# Substitutions in a nanobody directed at the UvrC GIY-YIG domain

The target is the GIY-YIG domain of UvrABC system protein C from Coxiella burnetii.

Target sequence: TGSGVYQIQDAQGKVIYVGKARNLQKRVSSYFRRQLDSKTQAMMAQVQSIQTTITRNENEALLLEASFIKQFRPRYNV

Starting nanobody, numbered sequentially rather than by an antibody scheme: EVQLVESGGGVVQPGGSLRLSCAASGFTFSKRYMSWVRQAPGKGPEWVSSILSDGSNKYYADSVKGRFTISRDNSKNTLYLQMNSLRPEDTALYYCAREPGPLLRSIQKSSQGTLVTVSS

All structures and effects on binding reported here come from computation, not experiment.

## 1. Candidate L52M

The predicted consequence of L52M for complex formation is a probable loss. Binder L52 rests against target F32, Q48, S49 and I50. Methionine keeps all but Q48, and binder N57 loses its hydrogen bond to the backbone of target I50. Although contacts appear elsewhere, branched leucine may fit this site better than the more flexible methionine. The starting design remains the template.

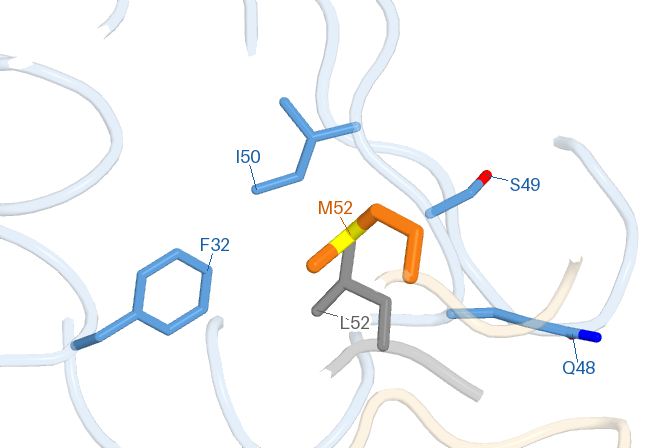
L52M beside target F32, Q48, S49 and I50, with the old side chain gray, the new one orange and target residues blue. Dashes in these pictures mark polar contacts in a single prediction; the description keeps to bonds found in a majority of the models.

## 2. Candidate S50W, S53Y, N57V, P102Y

The S50W/S53Y/N57V/P102Y variant is dropped, as it is predicted to bind far worse. In the template, binder S50, S53 and P102 touch target F32, Q48 and Q35, respectively, and binder N57 bonds to the target backbone. The candidate cannot be placed reliably. Three large aromatic rings may crowd the interface, and valine cannot form a side-chain hydrogen bond.

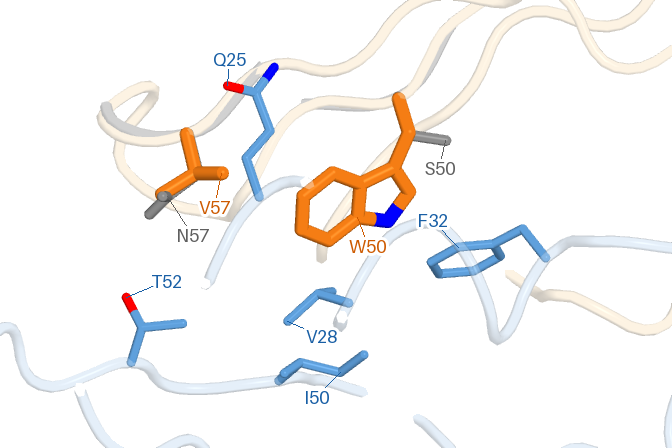
S50W and N57V near target Q25, V28, F32, I50 and T52, with the old binder laid onto the new pose.

## 3. Candidate S50L, N57F, E99Q, P102L

Variant S50L/N57F/E99Q/P102L is modelled as strongly affinity-lowering and is discarded. Its orientation on the target is uncertain, so only the old contacts offer clues. It again enlarges binder S50 beside target F32 and removes the hydrogen-bonding amide of binder N57, while binder E99 only grazes target Q41. No single substitution can be blamed.

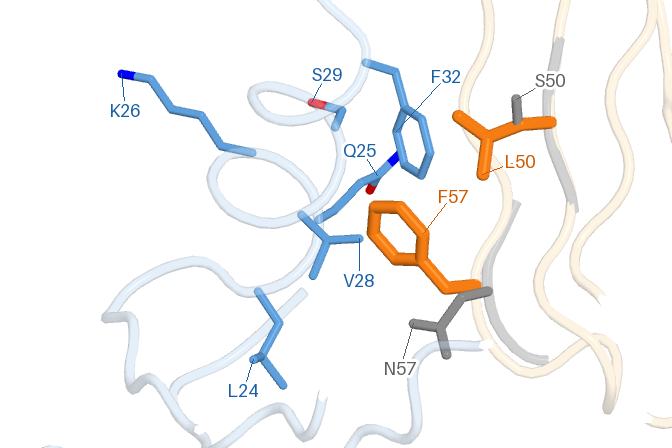
N57F and S50L near target Q25, V28, S29 and F32, with the old binder superimposed on the new pose.

## 4. Candidate S53G, P102L, L103N, I107L

For the S53G/P102L/L103N/I107L variant, predicted affinity holds about steady. Binder G53 trades packing against target Q48 for a hydrogen bond between their backbones, and binder S30 also bonds to that residue. Binder position 102 moves from target Q35 to R34, position 103 loses a faint contact with target Q41, and position 107 stays off the interface. Gains and losses may cancel, and the template is unchanged.

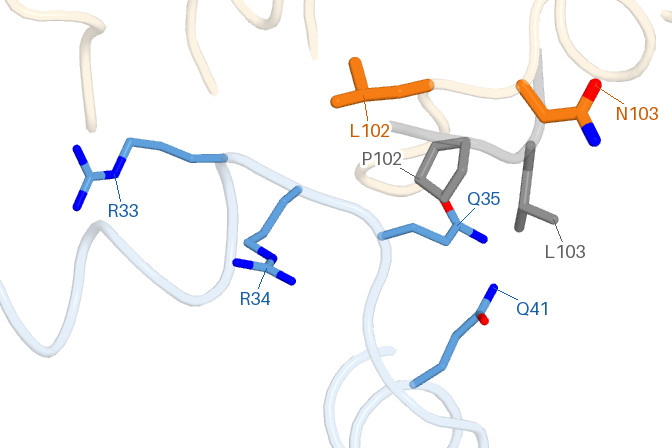
P102L and L103N with target R33, R34, Q35 and Q41.

## 5. Candidate S50L, P102E, L103Q

Per the model, S50L/P102E/L103Q severely impairs recognition of the target, and the template stands. The replaced residues lie against target F32, Q35 and, marginally, Q41; no dependable arrangement emerges for their successors. As in candidates 2 and 3, binder S50 is enlarged, which suggests that there is little spare room beside target F32.

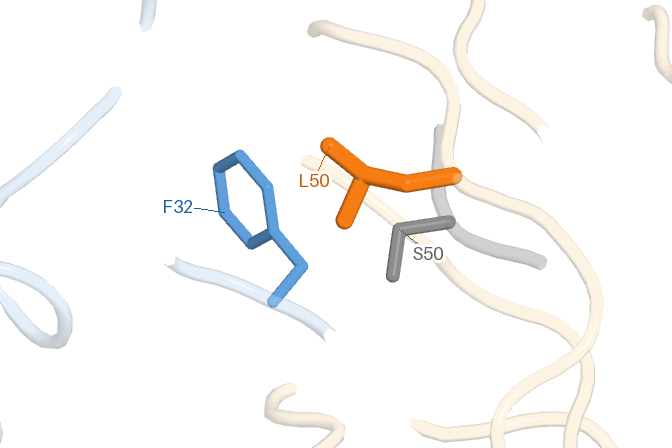
S50L next to target F32.

## 6. Candidate I107L

The computed outcome of I107L for engagement of the target is a loss, so it is not adopted. Neither isomer makes steady contact with the target, yet the pose shifts. Binder K31 and R32 gain hydrogen bonds to target Q48, while binder L52 comes away from target F32 and Q48. That lost packing may account for the decline, but the contacts do not explain the shift itself.

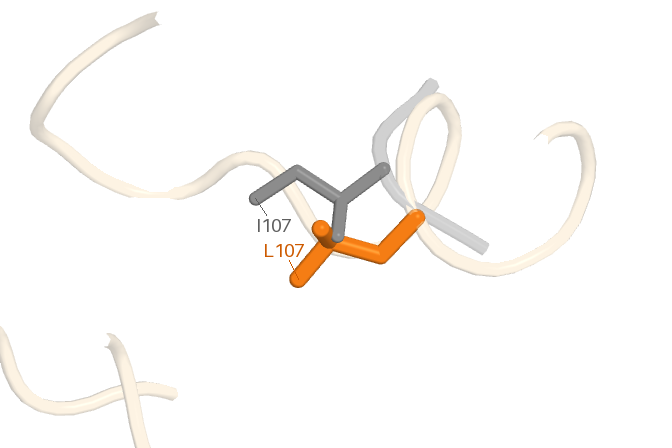
I107L with the old binder laid onto the new pose and no target residue close enough to draw.

## 7. Candidate P100N, L103N, R105E

For complex formation, P100N/L103N/R105E brings a predicted gain, and this candidate becomes the template. Binder position 100 exchanges target F32 for L36, and position 103, which only skimmed target Q41, now lies against Q35. Binder R32 also reaches target A45, while position 105 has no steady contact as either residue. The asparagines may let the binder loop settle along the polar target loop, although their effect cannot be separated from the charge reversal.

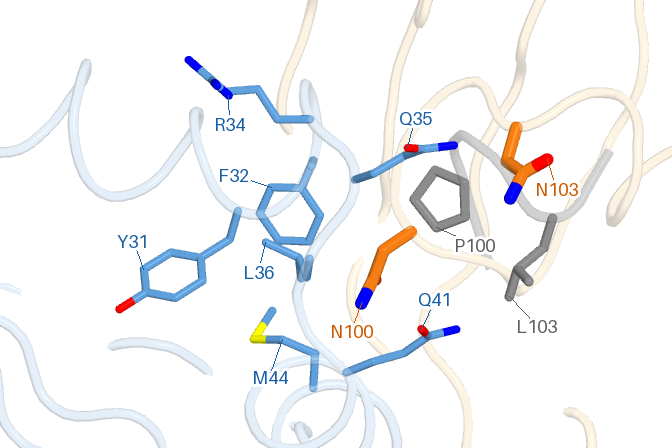
P100N and L103N among target F32, Q35, L36, Q41 and their neighbours.

## 8. Candidate S53G, N57S, N103S, I107L

The S53G/N57S/N103S/I107L variant is expected to bind far worse and is set aside. In the template, binder S53 and N57 hydrogen-bond to the backbone of target V47 and I50, respectively, and binder N103 meets target Q35. The candidate has no trustworthy pose. Trimming three polar side chains at once may remove too many anchors.

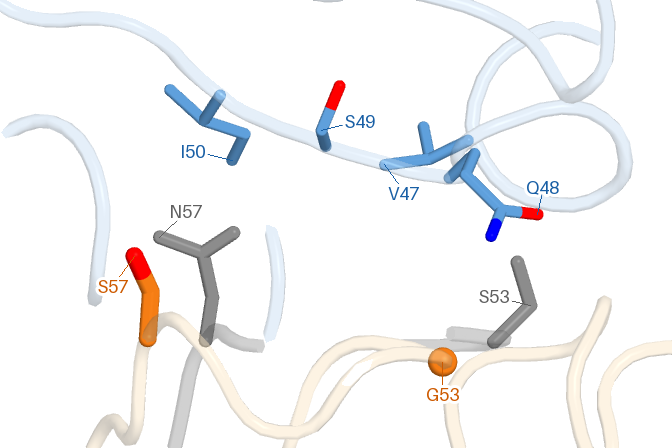
S53G and N57S alongside target V47, Q48, S49 and I50.

## 9. Candidate S53P, S56I, G101T, P102L

Variant S53P/S56I/G101T/P102L is predicted to be affinity-enhancing and is carried forward. Binder P53 gives up the serine's hydrogen bond but nestles against target V47 and Q48, and binder D54 gains a backbone-to-backbone bond with Q48. The rigid proline ring may hold this turn in a shape that suits the target strand.

Binder L102 now leans on target R33, whereas binder I56 and T101 make no steady contact, and the former backbone bond from position 101 to target F32 disappears. Packing on target A45, L36 and Q35 is also lost, so those contacts appear dispensable. The improvement belongs to the four substitutions jointly.

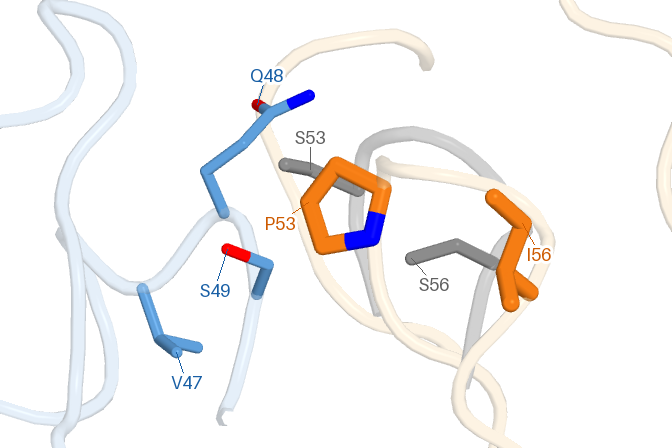
S53P and S56I with target V47, Q48 and S49.

## 10. Candidate P53G, I56K, T101S, S106E

For the P53G/I56K/T101S/S106E variant, computed affinity is essentially unchanged, and the template is retained. Glycine forfeits the proline's packing but bonds backbone to backbone with target Q48. New contacts from binder S30, K31 and Y59 to target Q48, A11 and S29, respectively, may help to compensate. The other three substituted positions have no lasting target contact before or after.

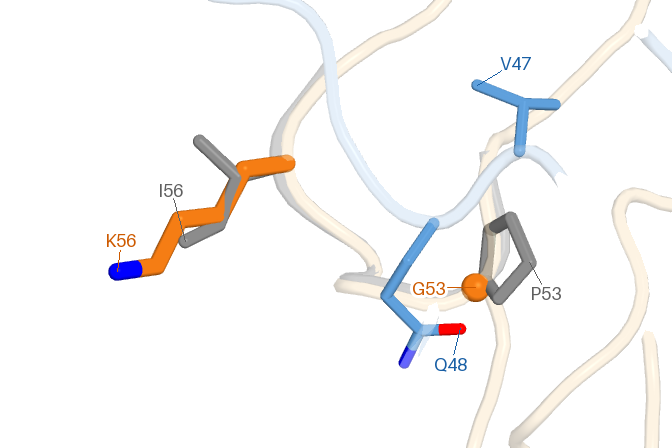
P53G and I56K with target V47 and Q48.

## 11. Candidate P53G, N57S, S106E, I107L

According to the model, P53G/N57S/S106E/I107L impairs recognition, and it is not kept. Binder G53 again swaps packing for a backbone bond to target Q48. Binder position 57 only brushes target S49 and I50 as either residue, and positions 106 and 107 remain unengaged. Binder S30 and N100 gain hydrogen bonds, but binder W47 loses its contact with target R33. The added polar contacts apparently do not repay the lost packing.

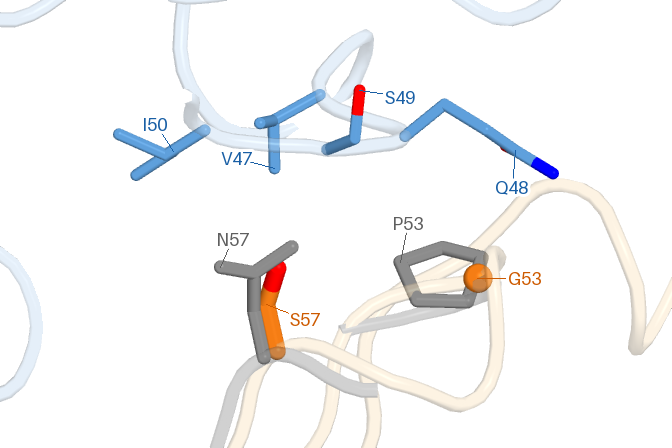
P53G and N57S beside target V47, Q48, S49 and I50.

## 12. Candidate I107L

On the present template, the predicted outcome of I107L is a slight improvement in engagement, and the substitution is adopted. Neither side chain touches the target steadily, so the contacts offer no explanation. The same substitution is unfavorable in candidate 6, which indicates that its effect depends on the surrounding sequence.

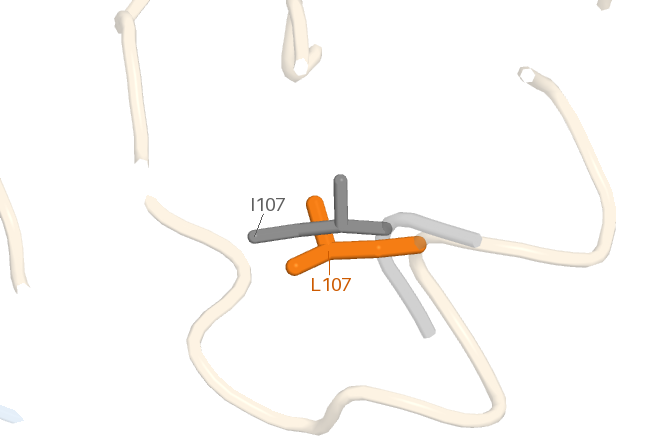
I107L, with no target residue near enough to be shown.

## 13. Candidate P53S, I56K, E105L

The modelled consequence of P53S/I56K/E105L for complex formation is a loss, leaving the template in place. Binder S53 still touches target Q48 but replaces packing on target V47 with a hydrogen bond to its backbone. Binder R32 and N100 gain bonds to the backbone of target A45 and Y31, respectively, while binder positions 56 and 105 stay out of steady contact. Losing the proline's shape and rigidity is a plausible cause.

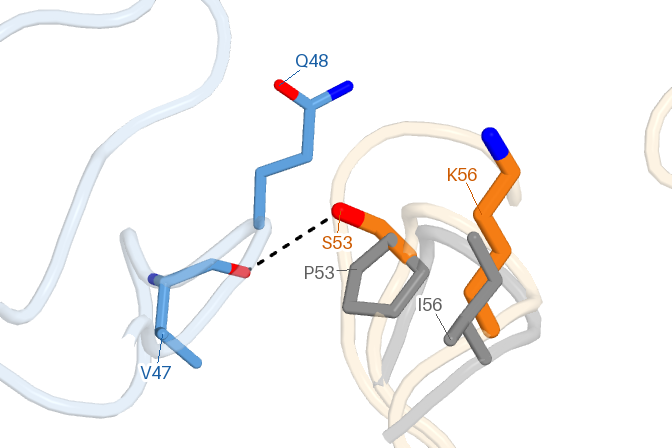
P53S and I56K with target V47 and Q48.

## 14. Candidate L52H, D54T, N57W, N100I

The L52H/D54T/N57W/N100I variant is rejected, with far weaker predicted binding. In the template, binder L52 spans target F32 and V47 through I50, binder D54 pairs with the backbone of target Q48, and binder N100 bonds to that of target F32. No reliable complex is obtained. Polar histidine in a nonpolar site, bulky tryptophan at the strand's edge and removal of the amide at position 100 could each contribute.

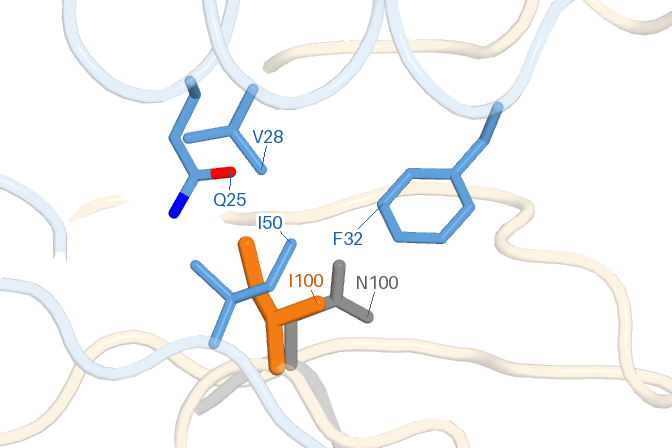
N100I with target Q25, V28, F32 and I50, the old binder overlaid on the new pose.

## 15. Candidate P53S, T101S, S106D, Q108R

Variant P53S/T101S/S106D/Q108R is computed to be affinity-lowering and is not carried forward. Serine again hydrogen-bonds to target V47 instead of packing against it, and binder W47 adds a bond to the backbone of target F32. The other substituted positions make no steady contact. P53S is the only substitution shared with candidate 13, which strengthens the case for proline without isolating it.

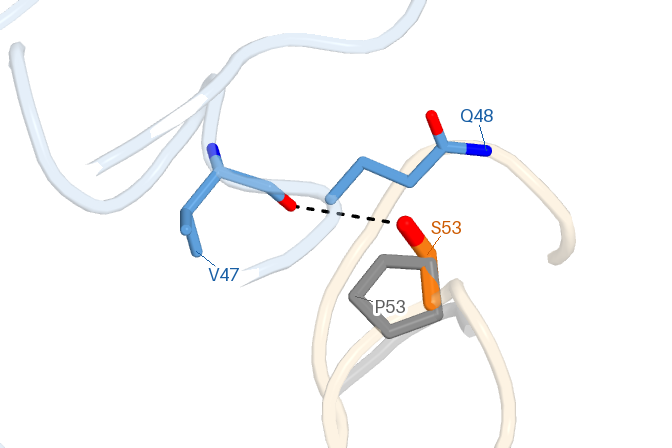
P53S next to target V47 and Q48.

## 16. Candidate P53G, N100P, S106Q, Q108R

For the P53G/N100P/S106Q/Q108R variant, predicted affinity declines, and the template stays. Binder G53 scarcely reaches target Q48, and binder P100, unable to donate a hydrogen bond, simply rests on target F32. Binder E99 and L102 lose their packing on target A45 and R34, while binder positions 106 and 108 remain unengaged. New contacts from binder S30 and R32 seem insufficient to offset the weakening of both loops.

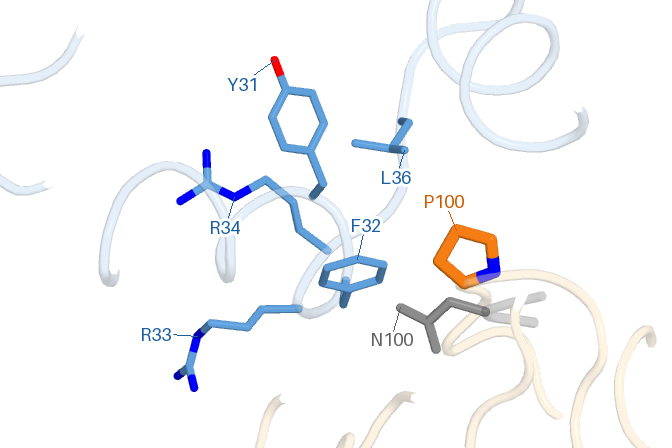
N100P among target Y31, F32, R33, R34 and L36.

## 17. Candidate S50N, Y59L, L102S

Per the model, S50N/Y59L/L102S greatly impairs recognition, and the candidate is discarded. In the template, binder S50 abuts target F32, binder Y59 covers target V28, S29 and F32, and binder L102 lies along target R34. The new pose is too uncertain to interpret. Crowding at position 50 and the loss of aromatic and aliphatic surface at the other two sites are all possible causes.

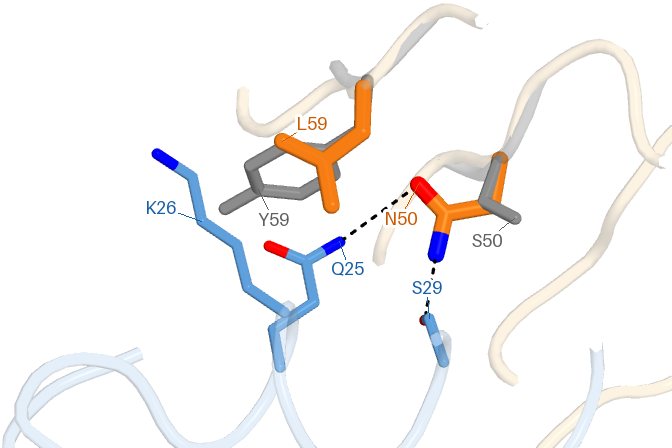
Y59L and S50N near target Q25, K26 and S29, with the old binder laid onto the new pose.

## Final design and what the target favors

The best design is candidate 12, which carries S53P, S56I, P100N, G101T, P102L, L103N, R105E and I107L. It is predicted to bind far better than the starting nanobody, and its interface is modelled with confidence.

Final sequence: EVQLVESGGGVVQPGGSLRLSCAASGFTFSKRYMSWVRQAPGKGPEWVSSILPDGINKYYADSVKGRFTISRDNSKNTLYLQMNSLRPEDTALYYCARENTLNLESLQKSSQGTLVTVSS

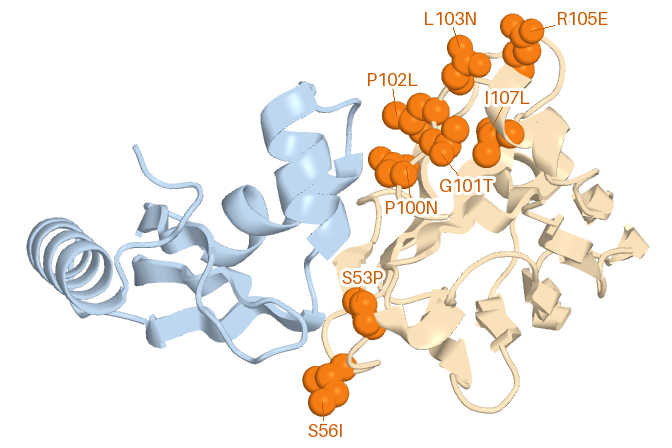
The final complex, with the target pale blue, the binder pale orange and side chains that differ from the start as orange spheres.

The predictions favor a binder that surrounds F32 on the target helix with aromatic residues at Y33, W47 and Y59, a branched nonpolar side chain at L52 and a small one at S50. Every candidate that enlarges binder S50 fares far worse, although each carries other substitutions too.

Along target V47 to I50, they favor packing from binder L52 and P53 together with a backbone hydrogen bond from binder D54. Glycine can stand in for the proline in one combination, whereas both returns to serine accompany losses. Binder N57 is best retained despite its faint final contacts, since all candidates replacing it do worse. In the binder's long loop, the preferred arrangement has E99 against target A45, an amide at position 100 bonding to the backbone of target F32, and leucine at position 102 along target R34.

The predictions argue against adding bulk at binder positions 50 and 57, trimming several polar anchors together, or assuming that extra hydrogen bonds will make up for lost packing. Even a residue without target contact, such as binder position 107, needs reassessing whenever the template changes.